Recognition of a polar, arginine-rich strand surface by a helical minibinder

The target is a DUF4360 domain-containing protein from Actinomycetes. The site studied here lies mostly on its strands, with loops at the edges, and poses a mixed chemical problem. Three arginines (R94, R133 and R188) bring positive charge, D84 and E186 bring negative charge, and asparagines and glutamines offer hydrogen bonds. Among them sit the exposed aromatic rings of F93, Y137 and F146. A binder must satisfy the charges without giving up contact with the rings.

Target sequence: MTFRLTGARWAALVSAVALSTTLIPSAALGAGAAEDLSAPPSGRITLDVQTVNGSGCPAGTASVSMLPDNTGFKINYSNFRAEDGGTADPTAFRKNCQVNLNVHIPQGFTFAVARADHWGRLHLEAGATALERSNYYYQGSAENNFVDHAFTGPLSGTWRATDITPVAELVYSPCGETRNLNINSELRVNSGTSTGRNYISMRASDGEVYTLVQFQWKQC

The binder is a 65-residue helical minibinder. Its helix 1 runs past F146, R133, R188, F93 and D84, while helix 3 and the loop before it cover the rest of the site.

Starting binder sequence: MSKLEEIAYEVIKERGLSDEDFDEFIDIFKKEYEEYRKENGISEDNRSAKMQFYYDKVAEFIASK

Predicted complex (target, then binder):
Amino acid sequence: MTFRLTGARWAALVSAVALSTTLIPSAALGAGAAEDLSAPPSGRITLDVQTVNGSGCPAGTASVSMLPDNTGFKINYSNFRAEDGGTADPTAFRKNCQVNLNVHIPQGFTFAVARADHWGRLHLEAGATALERSNYYYQGSAENNFVDHAFTGPLSGTWRATDITPVAELVYSPCGETRNLNINSELRVNSGTSTGRNYISMRASDGEVYTLVQFQWKQC
Amino acid sequence: MSKLEEIAYEVIKERGLSDEDFDEFIDIFKKEYEEYRKENGISEDNRSAKMQFYYDKVAEFIASK
């Protein structure tokens, strides 16, 4: 079972003004489903972290928790940083974190990953670039879609990237069944023509969420 | 060319390495992943394990140049 997110460039390439003018057609998307795209189920939903692997999440540096309202989950990182240029370690230009989760769902419900938000910090000199790449898939799925968000220097401060799946493209897990969900995040920096150290990170700070994943629920 | 090979080529060329370097990486990756997979009881169709091995190995390869 697979899910597909709309291309990264759609949300990142469209200015906030242009997105606001396209909100009107949303009513047409709701006509196709009799099943309610409803509030989270009242029953307990739990996550079991099966594995956390990658140069971006060394042992003990990533944690996963359900949101209290059952709308999704968050991943906090304390050491997810890529860097290039200056005295940066030659292997540090590209980091990844692959998280494998069992999502336990109440009988009578199913879920899909509908949205993911990523936050962090970056510093890019003129001539430098960075990439955030995300990949979401169920264990055993043949499809493997990547969603990219690119950043071009000069740029410093907080960054955010949002991946959104339109309702028609949502891939739901089988009803009442636990499925492993894989989330692979990559951070990449290319110093290019710059002369200093450039970086992009996802890391915990006071109350900030590094990755927030939101579900869409459906009754079976 | 597989999706993994396309991604490897993208990164190797982005770092200024040659087509010969890419060919070398692919030979190394195939040999070392097969050994790693057998030693750890990993099935041939385990895409997440193969992808993670690729991420680690390509970084090591590029750094060696």
């Amino acid at each position: 079972m697979t899910f597909r997110l709309t291309g990264a460039r759609w949300a990142a390439l469209v200015s906030a003004v242009a997105l606001s003018t396209t909100l009107i057609p949303s009513a047409a998307l709701g006509a196709g489903a009799a099943e309610d795209l409803s509030a989270p189920p009242s029953g307990r939903i739990t996550l079991d972290v099966q594995t956390v692997n990658g140069s971006g999440c060394p042992a003990g540096t990533a944690s996963v928790s359900m949101l209290p309202d059952n709308t999704g989950f968050k991943i906090n990182y304390s050491n997810f940083r890529a860097e290039d240029g200056g005295t940066a370690d030659p292997t540090a230009f590209r980091k990844n974190c692959q998280v494998n989760l069992n999502v336990h769902i109440p009988q009578g419900f199913t879920f899909a990953v509908a949205r993911a938000d990523h936050w962090g910090r970056l510093h890019l000199e003129a001539g430098a670039t960075a990439l955030e790449r995300s990949n979401y898939y169920y264990q055993g799925s043949a499809e493997n879609n990547f969603v990219d968000h690119a950043f071009t220097g000069p740029l410093s401060g907080t960054w955010r990237a949002t991946d959104i799946t339109p309702v028609a493209e949502l891939v739901y897990s089988p009803c009442g069944e636990t499925r492993n969900l894989n989330i692979n995040s990559e951070l990449r920096v290319n110093s290019g023509t710059s002369t200093g150290r450039n970086y992009i990170s996802m890391r915990a700070s006071d109350g900030e969420v590094y990755t927030l994943v939101q579900f869409q629920w459906k009754q079976c | 060319m597989s999706k993994l090979e396309e991604i490897a080529y993208e990164v190797i060329k982005e770092r200024g390495l040659s087509d010969e370097d890419f060919d070398e990486f692919i030979d190394i990756f195939k040999k070392e992943y097969e050994e790693y997979r057998k030693e750890n009881g990993i099935s041939e169709d385990n895409r997440s394990a193969k992808m993670q091995f690729y991420y680690d190995k390509v970084a090591e390869f590029i750094a060696s140049k």

All structures and outcomes here are computed, not measured, and real binding could differ from what the models predict. In each round, replacements were made in the best design so far and the result was compared with it.

1. The first round combined R15L and Y55N. Binder R15, on helix 1, formed a salt bridge with target D84 and lay against F93. Binder Y55, on helix 3, touched R94, N96 and E186, with a hydrogen bond to E186. The variant was predicted to bind far more weakly, so the starting design was kept. The model gave no reliable placement for it, so the new contacts are unknown. One likely factor is that leucine has no charge to offer D84, though the two replacements were not separated.

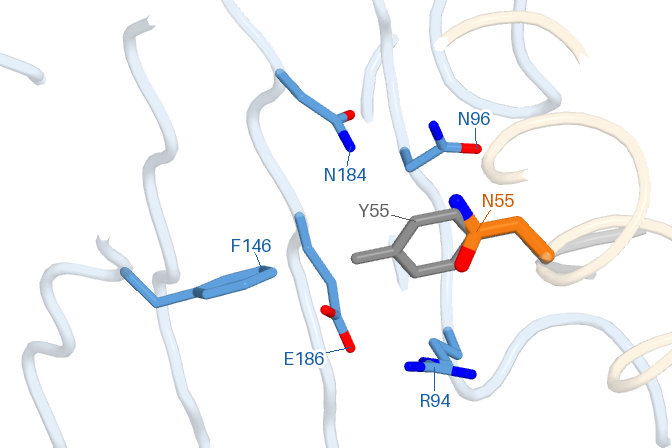
Close-up of Y55N, with the old side chain gray, the new one orange and target residues R94, N96, F146, N184 and E186 blue; the variant is laid onto the earlier design's pose. In every panel, a dashed line is a polar contact in that particular model; the text counts only contacts that most of the models share.

2. E10Q, V11W and R47A were made together. On helix 1, E10 bridged target R133 and R188, and V11 rested against F93 and R94. In the loop before helix 3, the R47 side chain hydrogen-bonded to the backbone of S141 and E143 and touched A142. This variant ranked far lower and was set aside. Its binding pose could not be predicted with confidence. Glutamine is similar in size to glutamate but uncharged, so a weaker pairing with the two arginines may have contributed.

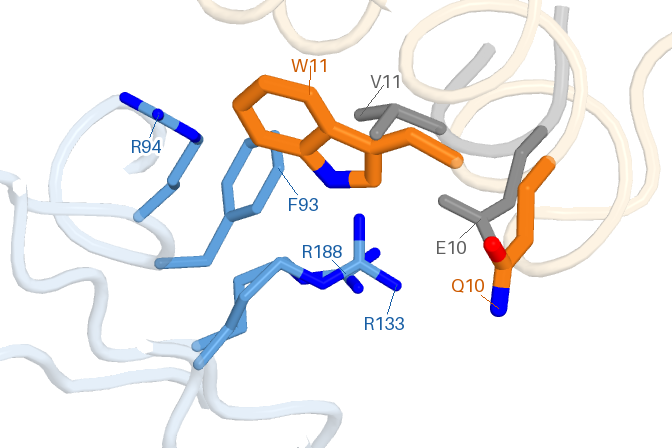
Close-up of V11W and E10Q, with target residues F93, R94, R133 and R188.

3. The next three replacements, Q52M, Y54R and A63Q, all fell on helix 3. Q52 lay against target N53 and hydrogen-bonded to N96, Y54 touched and hydrogen-bonded to R94, and A63 sat against P90. The prediction put the variant far behind, and the starting design stayed in place. No trustworthy pose emerged. Y54R would bring a second positive charge toward R94, a plausible but unproven source of trouble.

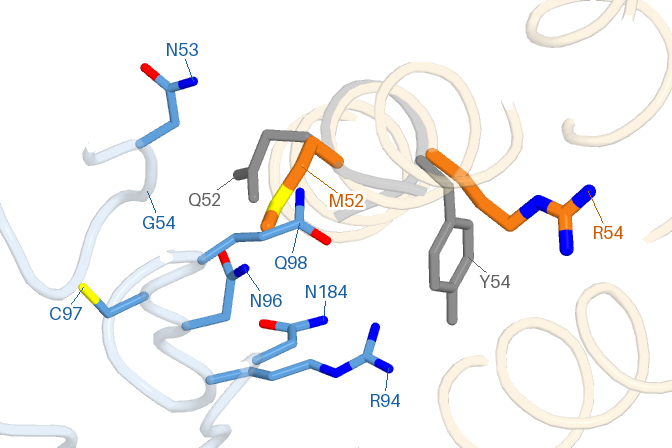
Close-up of Q52M and Y54R, with target residues N53, G54, R94, N96, C97, Q98 and N184; the variant is laid onto the earlier design's pose.

4. S48P and A59D came next. S48, at the beginning of helix 3, made a hydrogen bond to target Q98 through its own backbone. A59, farther along the helix, only grazed T91. The pair came out far ahead in the prediction, and both replacements were carried forward. P48 kept the backbone hydrogen bond, while D59 formed a salt bridge with R94. Elsewhere, M51 gained contacts with Y137 and N184, but Y54 lost its contacts with R94 and R47 lost A142. The opposite charges of D59 and R94 offer a likely reason for the gain, although the share due to P48 is unknown.

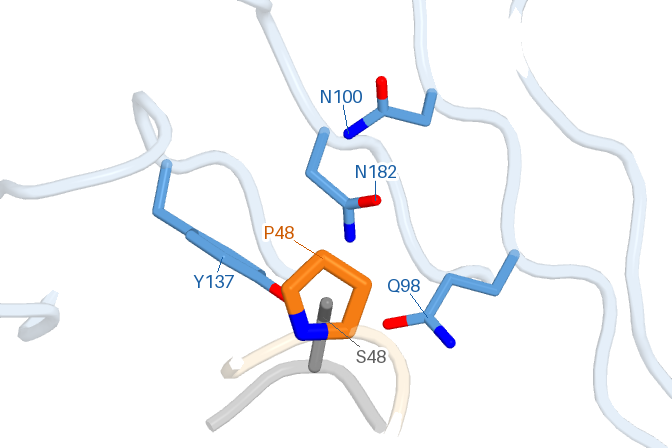
Close-up of S48P, with target residues Q98, N100, Y137 and N182.

5. R15H and V58I were tried on this new background. R15 still paired with target D84 and lay against F93, while V58, on helix 3, made only slight contact with R94. The variant was expected to be a much weaker binder, and R15 and V58 were retained. Its placement was too uncertain to read contacts from. Histidine is often uncharged near neutral pH, so it may be a less dependable partner for D84.

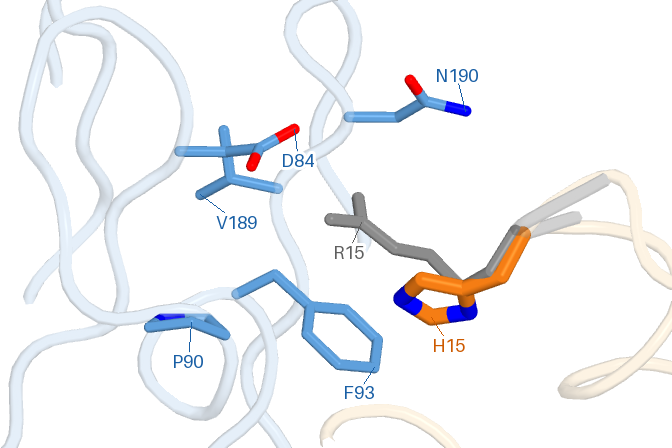
Close-up of R15H, with target residues D84, P90, F93, V189 and N190; the variant is laid onto the earlier design's pose.

6. This round joined K3V, R15I and Q52H. K3, near the start of helix 1, rested against target F146; R15 held D84 and F93; Q52 touched N53 and hydrogen-bonded to N96. The combination ranked far behind the best design so far, which remained unchanged. Again the model found no dependable pose. Isoleucine can offer F93 a greasy surface but cannot pair with the charge on D84, which may be part of the explanation.

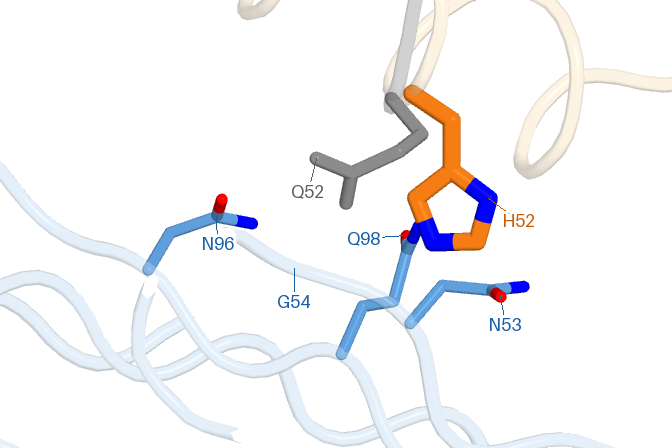
Close-up of Q52H, with target residues N53, G54, N96 and Q98; the variant is laid onto the earlier design's pose.

7. E10S and R47K followed. E10 formed salt bridges with target R133 and R188. R47 lay against Y137 and hydrogen-bonded to the backbone of S141. The variant was predicted to bind much more weakly, and neither replacement was kept. S10 made only marginal contact with R188. K47 stayed against Y137 and exchanged the S141 hydrogen bond for one to N144. Since position 47 remained engaged, the loss of negative charge at position 10 is a reasonable suspect, but the pair was not tested apart.

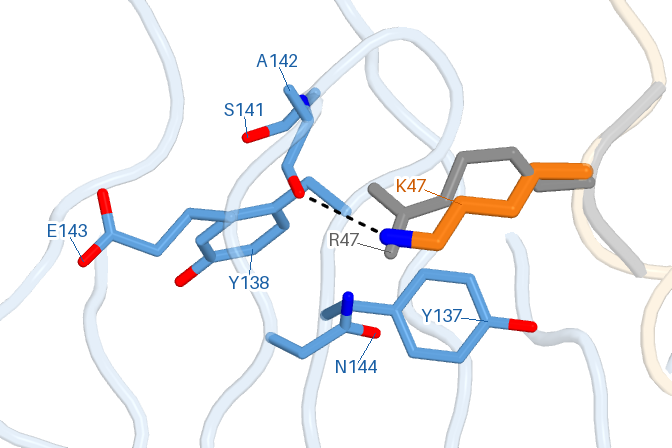
Close-up of R47K, with target residues Y137, Y138, S141, A142, E143 and N144.

8. K3P and E14I both altered helix 1. K3 lay against target F146, and E14 made a salt bridge with R188. The result was a far lower rank, so K3 and E14 stayed. No confident arrangement was predicted. Isoleucine removes the negative charge that faced R188, which probably did not help; the effect of proline at position 3 cannot be judged separately.

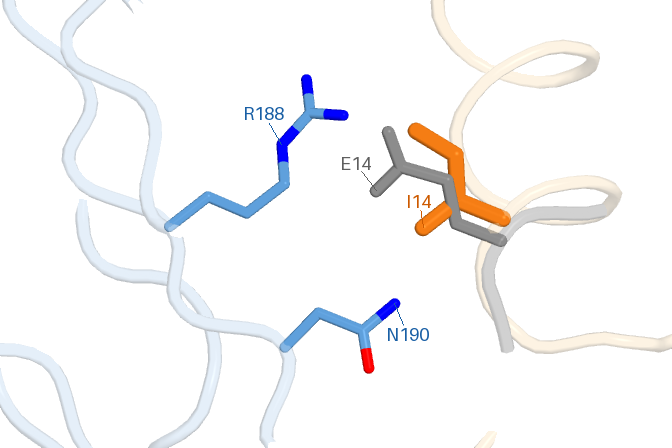
Close-up of E14I, with target residues R188 and N190; the variant is laid onto the earlier design's pose.

9. D23K, R47Y and V58S were introduced together. D23, on helix 2, had no lasting contact with the target. R47 touched Y137 and hydrogen-bonded to the S141 backbone, and V58 barely met R94. This variant was predicted to bind more tightly, by a clear margin, and all three replacements were carried forward. K23 still made no lasting contact. Y47 kept Y137 but lost the hydrogen bond, while S58 gained one to R94. K3 also reached N144, and V11 moved from R94 to R188. M51 lost Y137 and N184, and E10 came near the like-charged D148. The polar S58 may suit R94 better than valine did, but the gain belongs to the group.

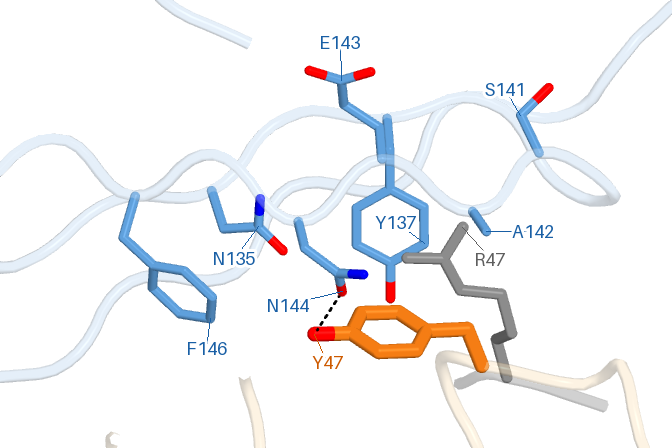
Close-up of R47Y, with target residues N135, Y137, S141, A142, E143, N144 and F146.

10. P48S and I62D were paired. P48 made its backbone hydrogen bond to target Q98 and lay against Y137 and N182. I62, near the end of helix 3, rested on F93. The variant fell far behind in the prediction, leaving P48 and I62 in place. Its pose was not reliable. A charged aspartate is a poor substitute for a greasy side chain against F93, which may account for some of the drop.

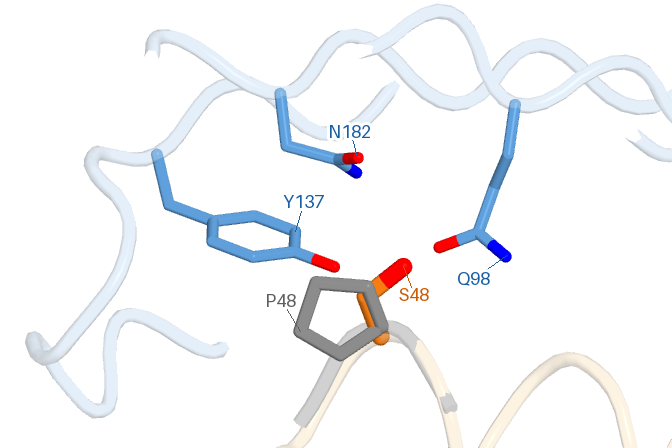
Close-up of P48S, with target residues Q98, Y137 and N182; the variant is laid onto the earlier design's pose.

11. K3A and R15N shortened two side chains on helix 1. K3 touched target N144 and F146, and R15 combined its D84 salt bridge with contact to F93. The shortened version was expected to bind far more weakly and was dropped. A3 kept N144 but lost F146; N15 kept F93 but lost the salt bridge. Contact with F93 alone therefore did not rescue the design, perhaps because the charge pairing with D84 also matters.

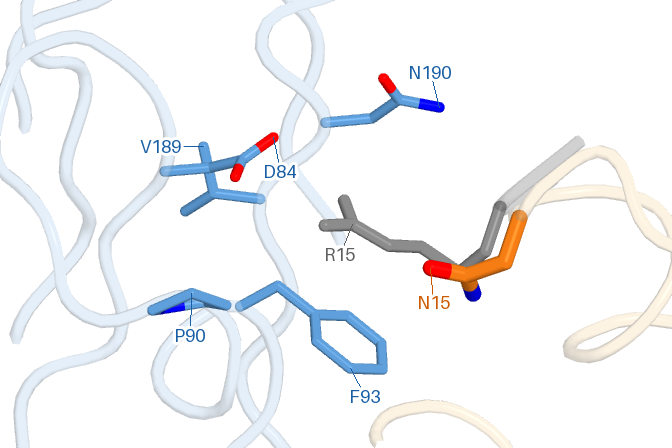
Close-up of R15N, with target residues D84, P90, F93, V189 and N190.

12. K3R and Y47D were made next. K3 lay against target N144 and F146, and Y47 against Y137. The variant ranked higher, a clear improvement, and both replacements were carried forward. R3 kept F146 but not N144, and D47 made only light contact with Y137 and Q139. The neighboring N46 now touched Y137 and hydrogen-bonded to the backbone of S141 and E143. These new polar contacts from N46 may explain the gain, though the contacts do not show which replacement brought them about.

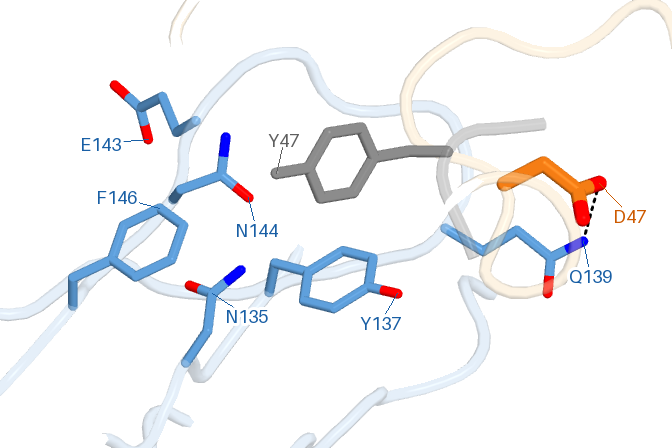
Close-up of Y47D, with target residues N135, Y137, Q139, E143, N144 and F146.

13. E14T, M51H and Y55N formed the next set. E14 bridged target R188, and M51 only brushed Q98 and N184. Y55 lay against R94, N96 and E186, with hydrogen bonds to N184 and E186. The set came out far behind, and none of it was retained. T14 and H51 had no lasting contact, and N55 kept only a hydrogen bond to R94. V11 shifted from R188 to R94, and N46 lost its hydrogen bonds to E143 and N144. Asparagine lacks the broad aromatic ring of tyrosine, a likely contributor alongside the lost E14 charge.

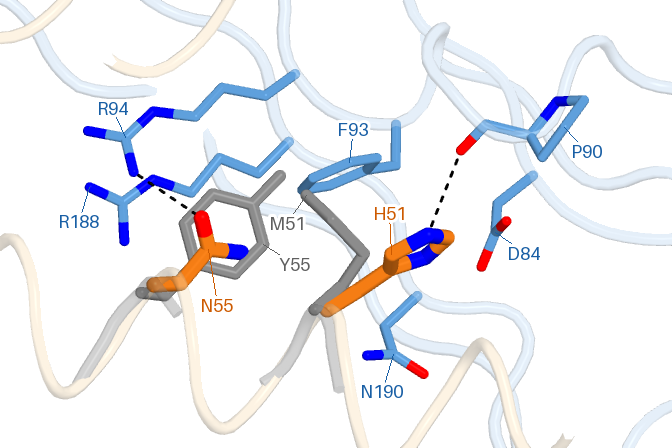
Close-up of Y55N and M51H, with target residues D84, P90, F93, R94, R188 and N190; the old binder is laid onto the new pose.

14. D47R and P48S changed adjacent positions. D47 made light contact with target Y137 and Q139. P48 held Q98 through its backbone and lay against Q98, Q139 and N182. The variant ranked much lower, so D47 and P48 remained. R47 gained hydrogen bonds to N135 and N144 and lay against Y137, while S48 kept only the backbone hydrogen bond. The whole pose shifted: N46 lost Y137 and the S141 backbone, and V11 lost R188. The added contacts at R47 apparently did not make up for those losses.

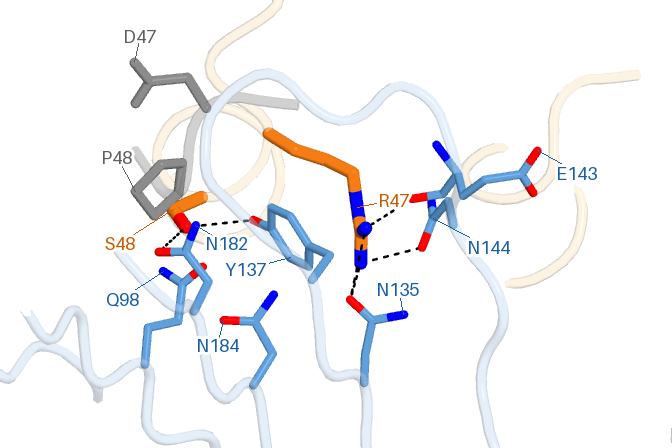
Close-up of P48S and D47R, with target residues Q98, N135, Y137, E143, N144, N182 and N184.

15. I7Y, R15F and E44H were combined. I7, on helix 1, rested against target F146; R15 paired with D84 and touched F93; E44, in the loop, barely met Q139 and G140. The prediction was for much weaker binding, and the three were discarded. Y7 moved to R133, F15 touched F93 and N190, and H44 had no lasting contact. V11 lost F93 and R188, and D59 lost T91. Phenylalanine can meet F93 but cannot replace the charge pairing with D84, one probable cost among several.

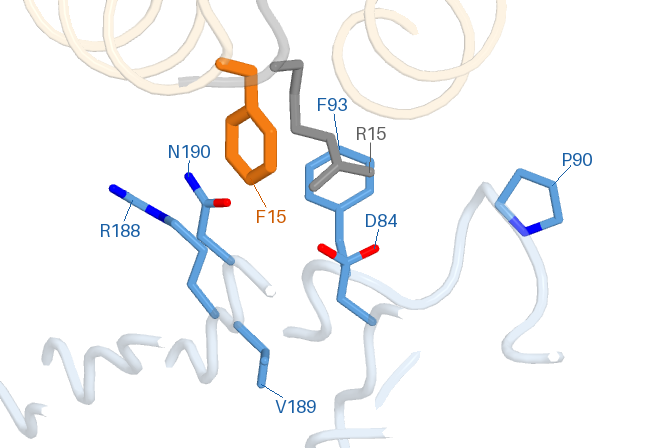
Close-up of R15F, with target residues D84, P90, F93, R188, V189 and N190.

16. E10W and P48Y placed large aromatic side chains at two positions. E10 bridged target R133 and R188; P48 made its backbone hydrogen bond to Q98 and lay against Q98, Q139 and N182. The variant was predicted to bind far more weakly, and the best design so far stood. No reliable pose was obtained. Tryptophan has no negative charge for the two arginines, which may have weighed against it, but the effect of Y48 remains unresolved.

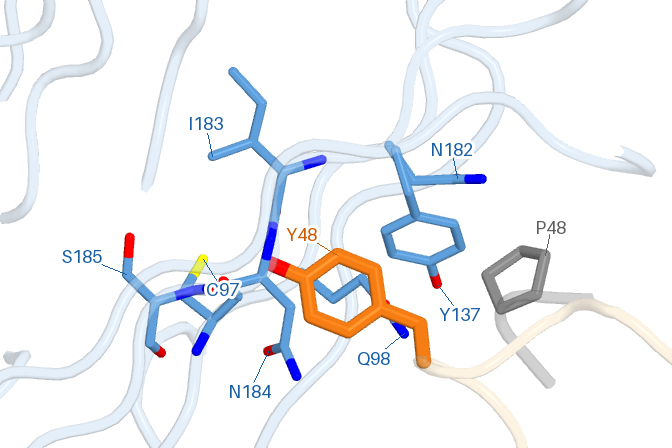
Close-up of P48Y, with target residues C97, Q98, Y137, N182, I183, N184 and S185; the variant is laid onto the earlier design's pose.

The overall best was the design from round 12, which carries K3R, D23K, R47D, S48P, V58S and A59D. It ranked far higher than the starting design, and its predicted interface is confident.

Final binder sequence: MSRLEEIAYEVIKERGLSDEDFKEFIDIFKKEYEEYRKENGISEDNDPAKMQFYYDKSDEFIASK

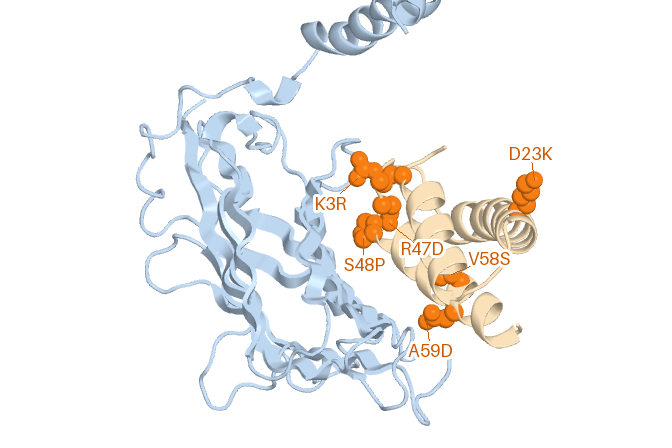
The whole final complex, with the target pale blue, the binder pale orange, and the side chains that differ from the start shown as orange spheres.

What this target wants from a binder, as far as the predictions show, is charge placed opposite charge, with greasy and aromatic contacts between. They favor negative side chains at binder positions 10 and 14, facing target R133 and R188, and at 59, facing R94. They favor arginine at 15, where it can pair with D84 and still touch F93. Leucine, histidine, isoleucine, asparagine and phenylalanine all appeared there in much weaker variants, though always with other replacements.

Greasy side chains suit positions 7 and 62, against F146 and F93, and V11 adds contact with F93 and R188. Tyrosine is favored at 55, where it combines ring contact with hydrogen bonds; both variants with asparagine there fell far behind. Q52 supplies polar contacts to N53, N96 and Q98, and S58 a hydrogen bond to R94. At position 3, a long, positively charged side chain beside F146 fared better than valine, proline or alanine, again in mixed sets.

The loop is subtler. The best design has a lightly touching D47 beside a well-engaged N46, so more contact at 47 is not necessarily better. Proline is favored at 48, since variants with serine or tyrosine there did much worse, but its own contribution was never isolated. The predictions advise against removing charges that face D84, R133 or R188, adding positive charge near R94, or placing a charge against F93. Whether the final design binds in reality remains unknown.